Student: The target is a bacterial alkyl hydroperoxide reductase subunit C/thiol specific antioxidant domain-containing protein, with this sequence: MRPAARVIIAPAKMFLFSVTYLTVEIMKKSTTVEKIKAPELITSDWLNTPQPVTLASLRGKVVLMHAFQMLCPGCVQQGIPQTQRIFDEFDPDRVAVIGLHTVFEHHEVMGRDALEVFAYEYRLRFPIGIDKPNEQHSIPHTMMTYHMQGTPTTILVDKTGHLRLHKFGHVSDLLLGVSIGTLLAEEVSDEELAAGSTDSAGNESDTQPGCDADGCRV

The starting design is a 69-residue minibinder: MTEEERYYATAREFERLARENGLDNIKENFGGSAEELVYGVMSLAFENGVRATAQDIADAALKYVRERQ

Predicted starting complex, target first:
């Protein structure tokens, strides 16, 4: 079994136990499950696309995002080939496939130049965003806002911009295919699409439903 | 508030709560720094559809330490 790369670099067994224990205690008290709006991408650069990609610009499509590191064995051996197959097999007008090169270790050898060569040699054709480095942490910005545990991470975002899959590690082709098909089949009203598309700027707080730390907007 | 802003706010608040309640030696008790712990718990909770707050994490951490006295 190939190990996945992990964001958390503390002593393995004690830290994992602690995180798991505390999370379980917190979940025992939670009674609420709600759809989570996918955080917008925070990137420093893009490959294989003429313009930077935003989730706002992809409203109306099912989005598959594959977070990877070019030197991560699980990414190279399984996640990236799986992502390229989906990019090749689904209608790009309905399913947007993007990669996110999210470097949290070995920063000096996984820079943009190396990634360009990697993408060329592996014939990757899907757009690849470079997760913006964080000056204060080894964890880059998008990885941080998505609370990723490491790479590979597979993310599905539905037509309205909400997270529907967020999985660290391997995702089977069958699960992923069924999940994409289910999301494609969901009917979305024009109102829901319009709401998802207006998250760009300014004072959308009056028109954007949801809660934040300062209060709820309904 | 962006998710990134939420992370930083949670980590700062957790560190404040930890200091106020005498929750020291976080690395010795939990195997990682306060920031690493906050990130790990928020990440795993998020995967399970739960938004963990700084208070949630502090309460759980204090309970853990008290049970090991």
């Amino acid at each position: 079994m190939r190990p996945a790369a992990r964001v958390i670099i503390a002593p393995a067994k004690m830290f994992l136990f602690s995180v798991t224990y505390l999370t379980v205690e917190i979940m025992k008290k939670s009674t609420t499950v709600e759809k989570i709006k996918a955080p917008e991408l925070i990137t420093s650069d893009w490959l294989n696309t003429p313009q930077p990609v935003t989730l706002a610009s992809l409203r109306g499509k099912v989005v598959l995002m594959h977070a990877f590191q070019m030197l991560c064995p699980g990414c190279v051996q399984q996640g990236i080939p799986q992502t390229q197959r989906i990019f090749d097999e689904f209608d790009p007008d309905r399913v947007a496939v993007i990669g996110l090169h999210t470097v949290f270790e070995h920063h000096e050898v996984m820079g943009r130049d190396a990634l360009e060569v990697f993408a060329y040699e592996y014939r990757l054709r899907f757009p690849i965003g470079i997760d913006k480095p964080n000056e204060q942490h080894s964890i880059p910005h998008t990885m941080m806002t998505y609370h990723m545990q490491g790479t590979p991470t597979t993310i599905l975002v539905d037509k309205t911009g909400h997270l529907r899959l967020h999985k660290f590690g391997h995702v089977s082709d069958l699960l992923l295919g069924v999940s994409i098909g289910t999301l494609l089949a969901e009917e979305v009203s024009d109102e829901e699409l319009a709401a998802g598309s207006t998250d760009s700027a300014g004072n959308e707080s009056d028109t954007q439903p949801g809660c934040d730390a300062d209060g709820c907007r309904v | 508030m962006t998710e990134e802003e939420r992370y930083y706010a949670t980590a700062r608040e957790f560190e404040r709560l930890a200091r106020e309640n005498g929750l020291d030696n976080i690395k010795e008790n939990f195997g990682g720094s306060a920031e690493e712990l906050v990130y790990g718990v928020m990440s795993l909770a998020f995967e399970n559809g739960v938004r963990a707050t700084a208070q949630d994490i502090a309460d759980a951490a204090l309970k853990y330490v008290r049970e090991r006295q």

Where do they meet?

Tutor: The site has two parts: a helical stretch of the target from M14 to M27, and a patch around its H141, M144 and H147, extending to I36, L163 and H166. Binder helices 2 and 4 lie against the first, helix 1 meets the second, and helix 3 spans both. All structures here, and every verdict on whether a mutation helps or harms binding, are computed rather than measured.

Student: Each trial is compared with the parent, the best design so far. How does A11V/N29D/M42L/F46W fare?

Tutor: It is predicted to be advantageous and becomes the parent. In helix 3, W46 keeps the phenylalanine's contacts with target I36, H147 and L163, gives up H166, and adds P39 and Y146. The larger ring plausibly covers this patch better, though no mutation is isolated. L42 meets target H147 as methionine does, D29 still only grazes the target, and V11 has no stable contact.

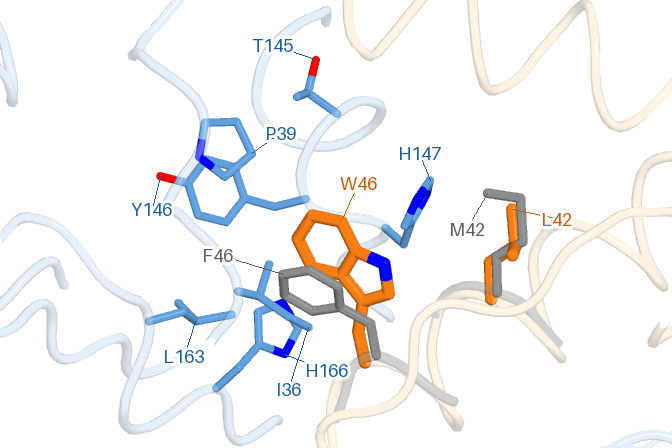
F46W and M42L near target I36, P39, Y146, H147 and L163, with old side chains gray, new ones orange and target residues blue. Only one of the repeated predictions is pictured each time, with dashes for its possible hydrogen bonds; some don't hold up in repeat predictions, and the text doesn't count them.

Student: What about A52V?

Tutor: This is predicted to be strongly advantageous, and it is carried forward. The loop residue rests against target I26 before and after, and branched valine may fit that aliphatic side chain more snugly than alanine. Neighboring R51 also gains contact with target I36, while binder Y64 leaves target F17.

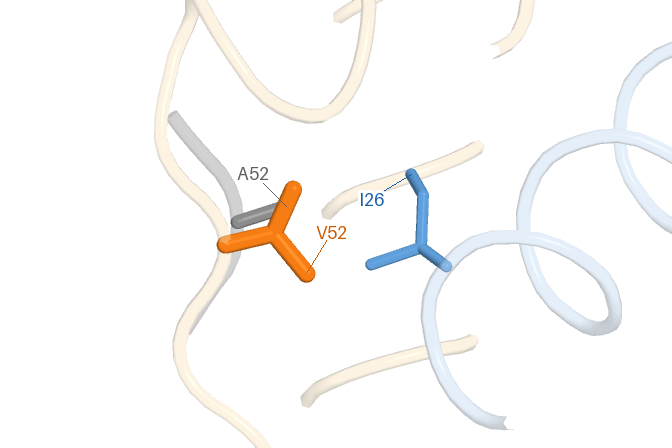
A52V beside target I26.

Student: And L37Y/Y39W?

Tutor: The pair is predicted to be damaging, so the parent stays. In helix 3, Y37 keeps target F15 and L22, adds V19 and hydrogen-bonds to the S18 backbone, but binder F30 loses its own bond to S18 and its contact with L22. W39 lacks the tyrosine's hydrogen bonds to the backbone of target M143 and M148. Those losses may outweigh the added contacts.

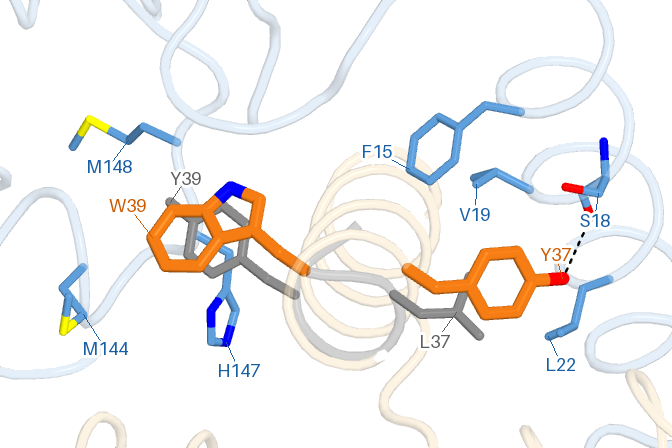
Y39W and L37Y with target F15, S18, L22, M144, H147 and M148.

Student: What does F30Y/V50S do?

Tutor: It is predicted to be severely damaging, and the contacts hardly explain why. Y30 in helix 2 retains target S18 and L22, and S50 in the loop still touches target M27. Placing hydroxyls beside nonpolar side chains may be costly, but either mutation could be responsible.

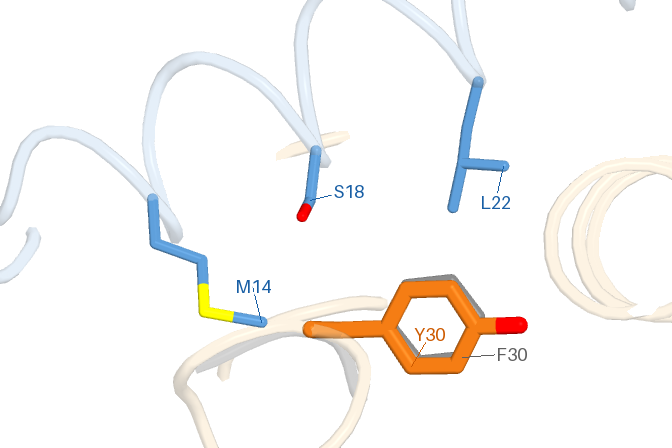
F30Y near target M14, S18 and L22.

Student: How about Y7G/D29L/F30V/E35Q?

Tutor: This set is predicted to be severely damaging. No reliable binding arrangement emerges, so the new contacts are unknown. In the parent, Y7 lies against target M144 and H147, and F30 against S18 and L22, whereas D29 and E35 only skim the surface. Removing aromatic rings from both parts of the site is a plausible cause, and glycine may also weaken helix 1.

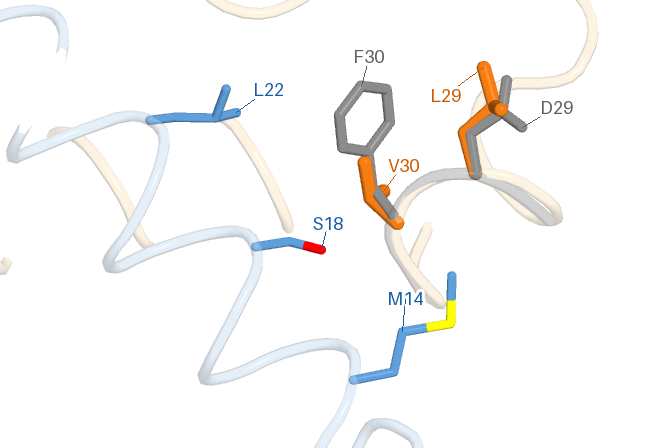
F30V and D29L near target M14, S18 and L22, with the variant laid onto the parent's pose.

Student: What happens with Y39S/L44Y?

Tutor: The effect is predicted to be strongly damaging. Y39 nestles among target M144, H147 and M148 and hydrogen-bonds to the backbone there, while the short serine makes no lasting contact. Further along helix 3, Y44 keeps target T20 and T23 but loses V19. The binder shifts, and new hydrogen bonds to target H166 and I36 apparently fail to compensate.

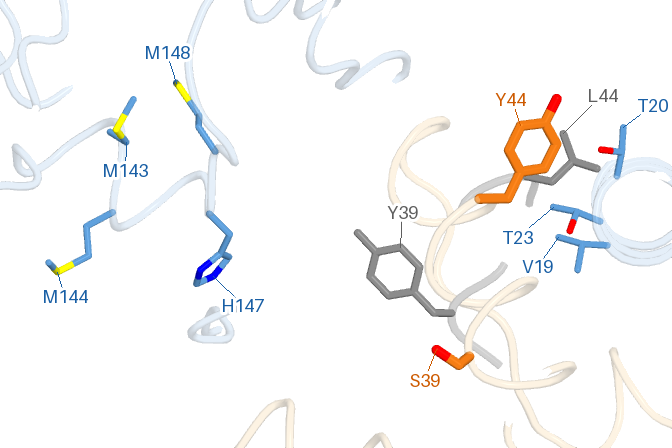
Y39S and L44Y with target V19, T20, T23, M143, M144, H147 and M148.

Student: And S43A alone?

Tutor: On this parent it is predicted to be damaging. Alanine in helix 3 still touches target H147, but has no hydroxyl to hydrogen-bond to that residue's backbone. Binder Y39 also stops packing against target M148. Either loss might contribute here.

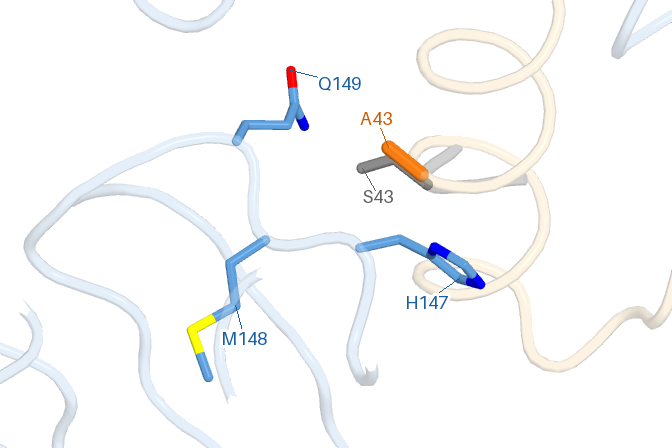
S43A beside target H147, M148 and Q149.

Student: How does G31M/V41H/L42Q/V52I compare?

Tutor: Together they are predicted to be damaging. H41 trades valine's contact with target V19 for a hydrogen bond to S18, and I52 moves from target I26 to L22. Q42 stays on target H147, and M31 remains peripheral. The binder repositions, with F30 losing its bond to target S18. Polar bulk at position 41 may suit this greasy helix face poorly, though its effect is not separated from the others.

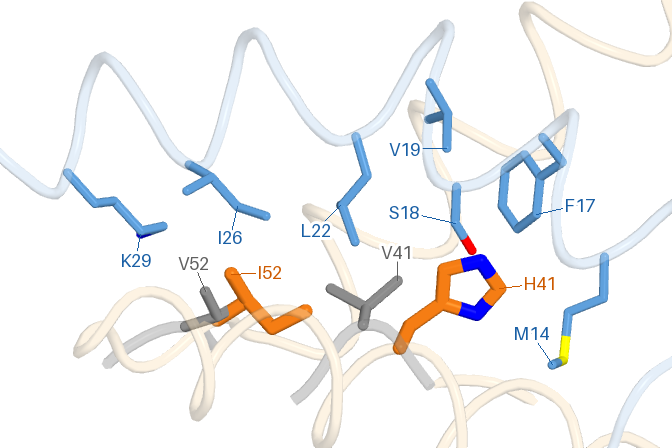
V41H and V52I near target S18, V19, L22 and I26.

Student: What about Y64F?

Tutor: Removing that hydroxyl is predicted to be severely damaging. The helix 4 ring still meets target Y21, yet the binder shifts, and in helix 1, E4 loses its hydrogen bond to target H141 and Y7 leaves M144. The parent's Y64 shows no hydrogen bond to the target, so the local contacts do not explain the result.

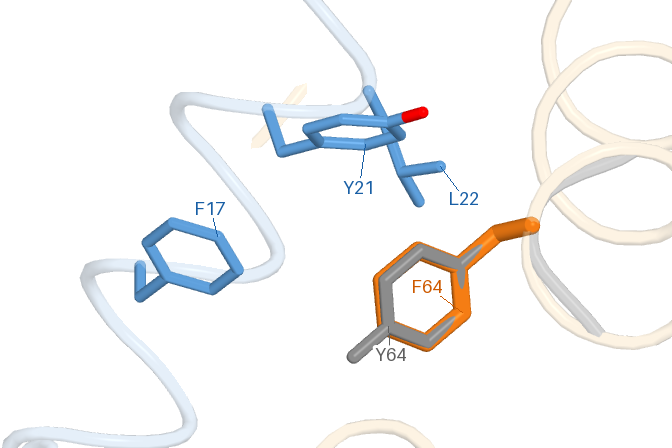
Y64F near target F17, Y21 and L22, with the old binder laid onto the new pose.

Student: And Q55E?

Tutor: It is predicted to be advantageous and joins the parent. Neither residue at this helix 4 position has a persistent target contact, although binder Y64 regains target F17. Any benefit is presumably indirect, perhaps through charge or helix stability.

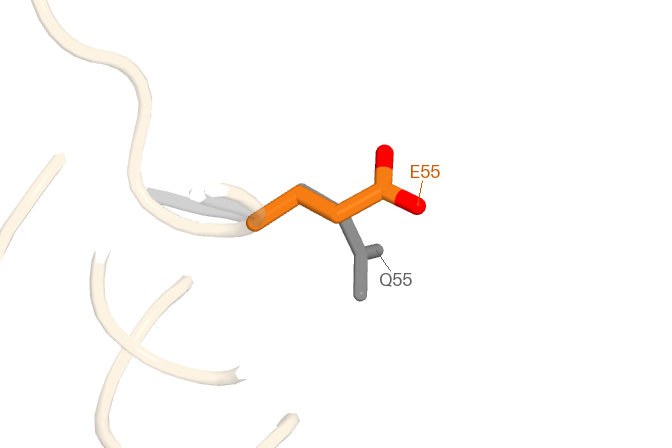
Q55E, with no target residue close enough to be drawn.

Student: What comes of Y7L/F30S?

Tutor: These mutations are predicted to be strongly damaging. L7 keeps target M144 but no longer reaches H147, and S30 lets go of target S18 and L22 as the binder moves. Positions 7 and 30 again shrink together, which suggests that at least one of their rings matters without showing which.

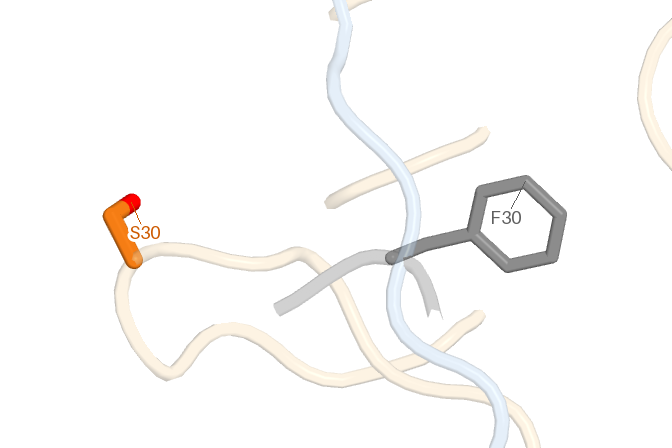
F30S, with the old binder laid onto the new pose and no target residue close enough to be drawn.

Student: How about F30R/G32S/Y39R/K63H?

Tutor: The combination is predicted to be severely damaging. R39 retains only target H147, without the tyrosine's hydrogen bonds to the backbone. R30 disengages from target S18 and L22, H63 forfeits the lysine's salt bridge with target E25, and S32 loses a glancing touch on F15. Charged, flexible arginines seem poor substitutes for rings lying on leucine and methionine, but the blame cannot be divided.

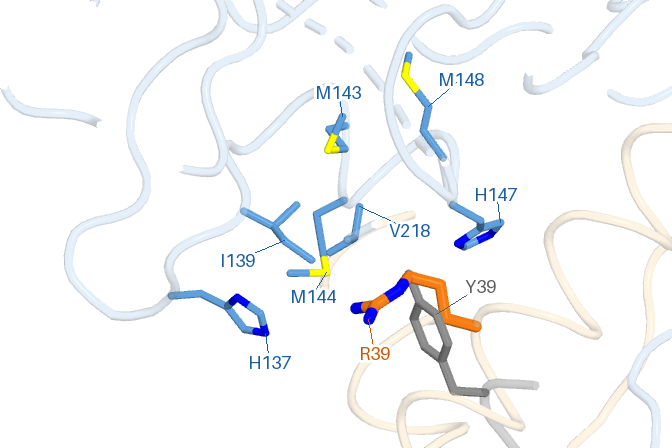
Y39R near target M143, M144, H147 and M148.

Student: What does S43A do now that the parent carries Q55E?

Tutor: Here it is predicted to be tolerated, with essentially no change, and the parent stays. The hydrogen bond to the target H147 backbone disappears again, but binder Y39 keeps its packing on target M148, and W46 gains target H166. The serine's bond therefore looks dispensable in some settings.

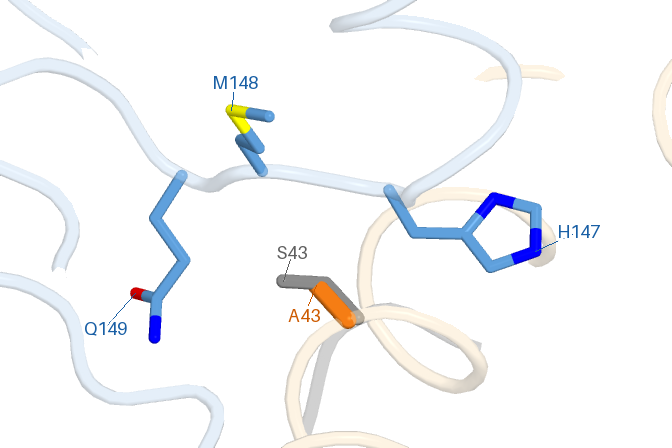
S43A with target H147, M148 and Q149.

Student: And S43A/A58L?

Tutor: This pair is predicted to be advantageous, and both are carried forward. A43 behaves as in the previous trial, and position 58 in helix 4 has no stable target contact before or after. Binder Y64 gains a hydrogen bond to target S18, while V41 leaves target V19. Since S43A alone is neutral on this parent, A58L probably supplies the gain, perhaps by adjusting the binder's own packing.

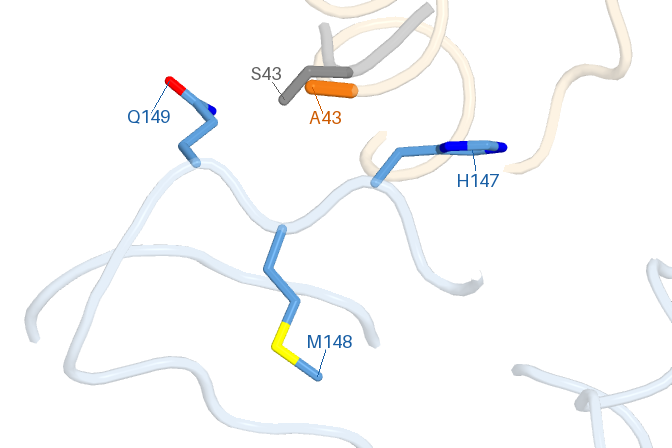
S43A next to target H147, M148 and Q149.

Student: What about D56L?

Tutor: Leucine there is predicted to be strongly damaging. It touches target I26 from helix 4, just as aspartate does, but binder W46 loses target H166 and V50 loses M27. The local contact offers no explanation; the aspartate might help organize the preceding loop.

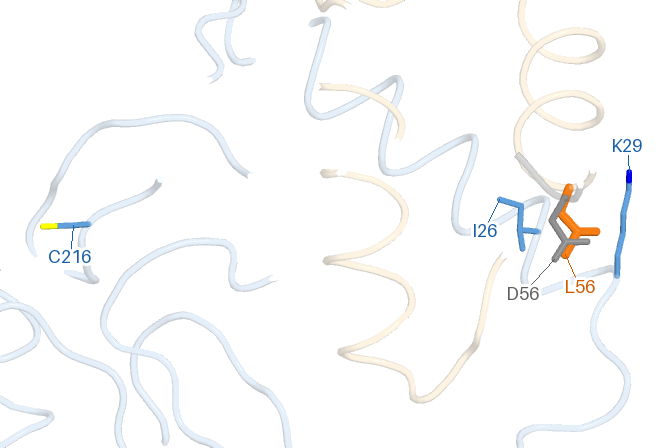
D56L near target I26, K29 and C216.

Student: How does G32M/L37I/W46R/R51E fare?

Tutor: It is predicted to be severely damaging, and the binder cannot be placed with confidence. In the parent, W46 covers the patch around target I36, Y146 and L163, R51 leans on I36, L37 meets L22, and G32 grazes F15. Replacing the broad ring with a charge is a likely contributor, though the other mutations may share the cost.

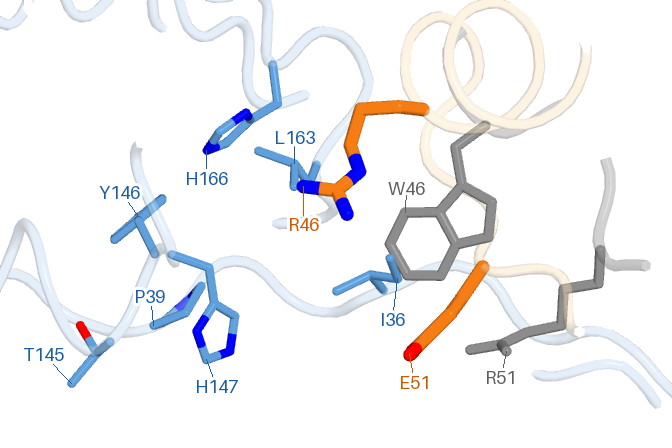
W46R and R51E with target I36, P39, Y146, H147, L163 and H166.

Student: Which design is best overall?

Tutor: The one carrying A11V/N29D/M42L/S43A/F46W/A52V/Q55E/A58L. Its interface is confidently modelled, and the set is predicted to be strongly advantageous over the start. Its sequence is: MTEEERYYATVREFERLARENGLDNIKEDFGGSAEELVYGVLALAWENGVRVTAEDILDAALKYVRERQ

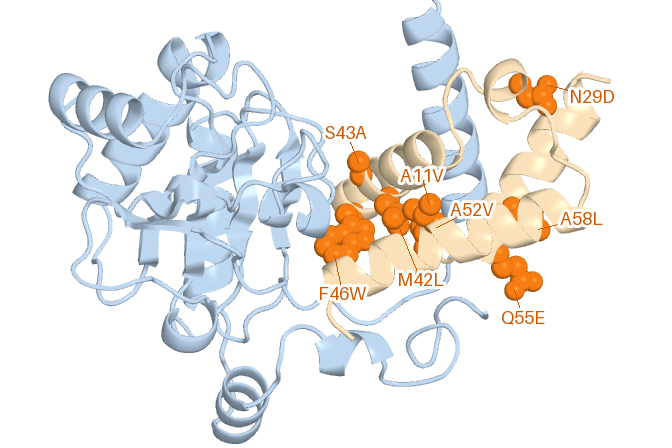
The whole final complex, with the target pale blue, the binder pale orange and side chains that differ from the start as orange spheres.

Student: So what does this target want from a binder?

Tutor: Around target M144 and H147, the predictions favor aromatic binder residues: Y7 for packing, Y39 for packing and hydrogen bonds to the target backbone, and W46 reaching toward target I36 and L163. Position 43 can be serine or alanine, depending on context.

Along the target helix bearing L22 and I26, they favor binder F30 and moderately sized aliphatic residues at 37, 41, 44, 50 and 52, with the clearest evidence for V52. Helix 4 does best keeping Y64 and D56, while its K63 pairs with target E25. Binder E55 and probably L58 help without steadily touching the target.

The predictions disfavor Y64F and D56L individually, and every combination that replaces Y7, F30, Y39 or W46. They also caution against adding bulk or hydrophobicity just because a nearby target residue is nonpolar, since a mutation can keep its own contact while others are lost across the interface.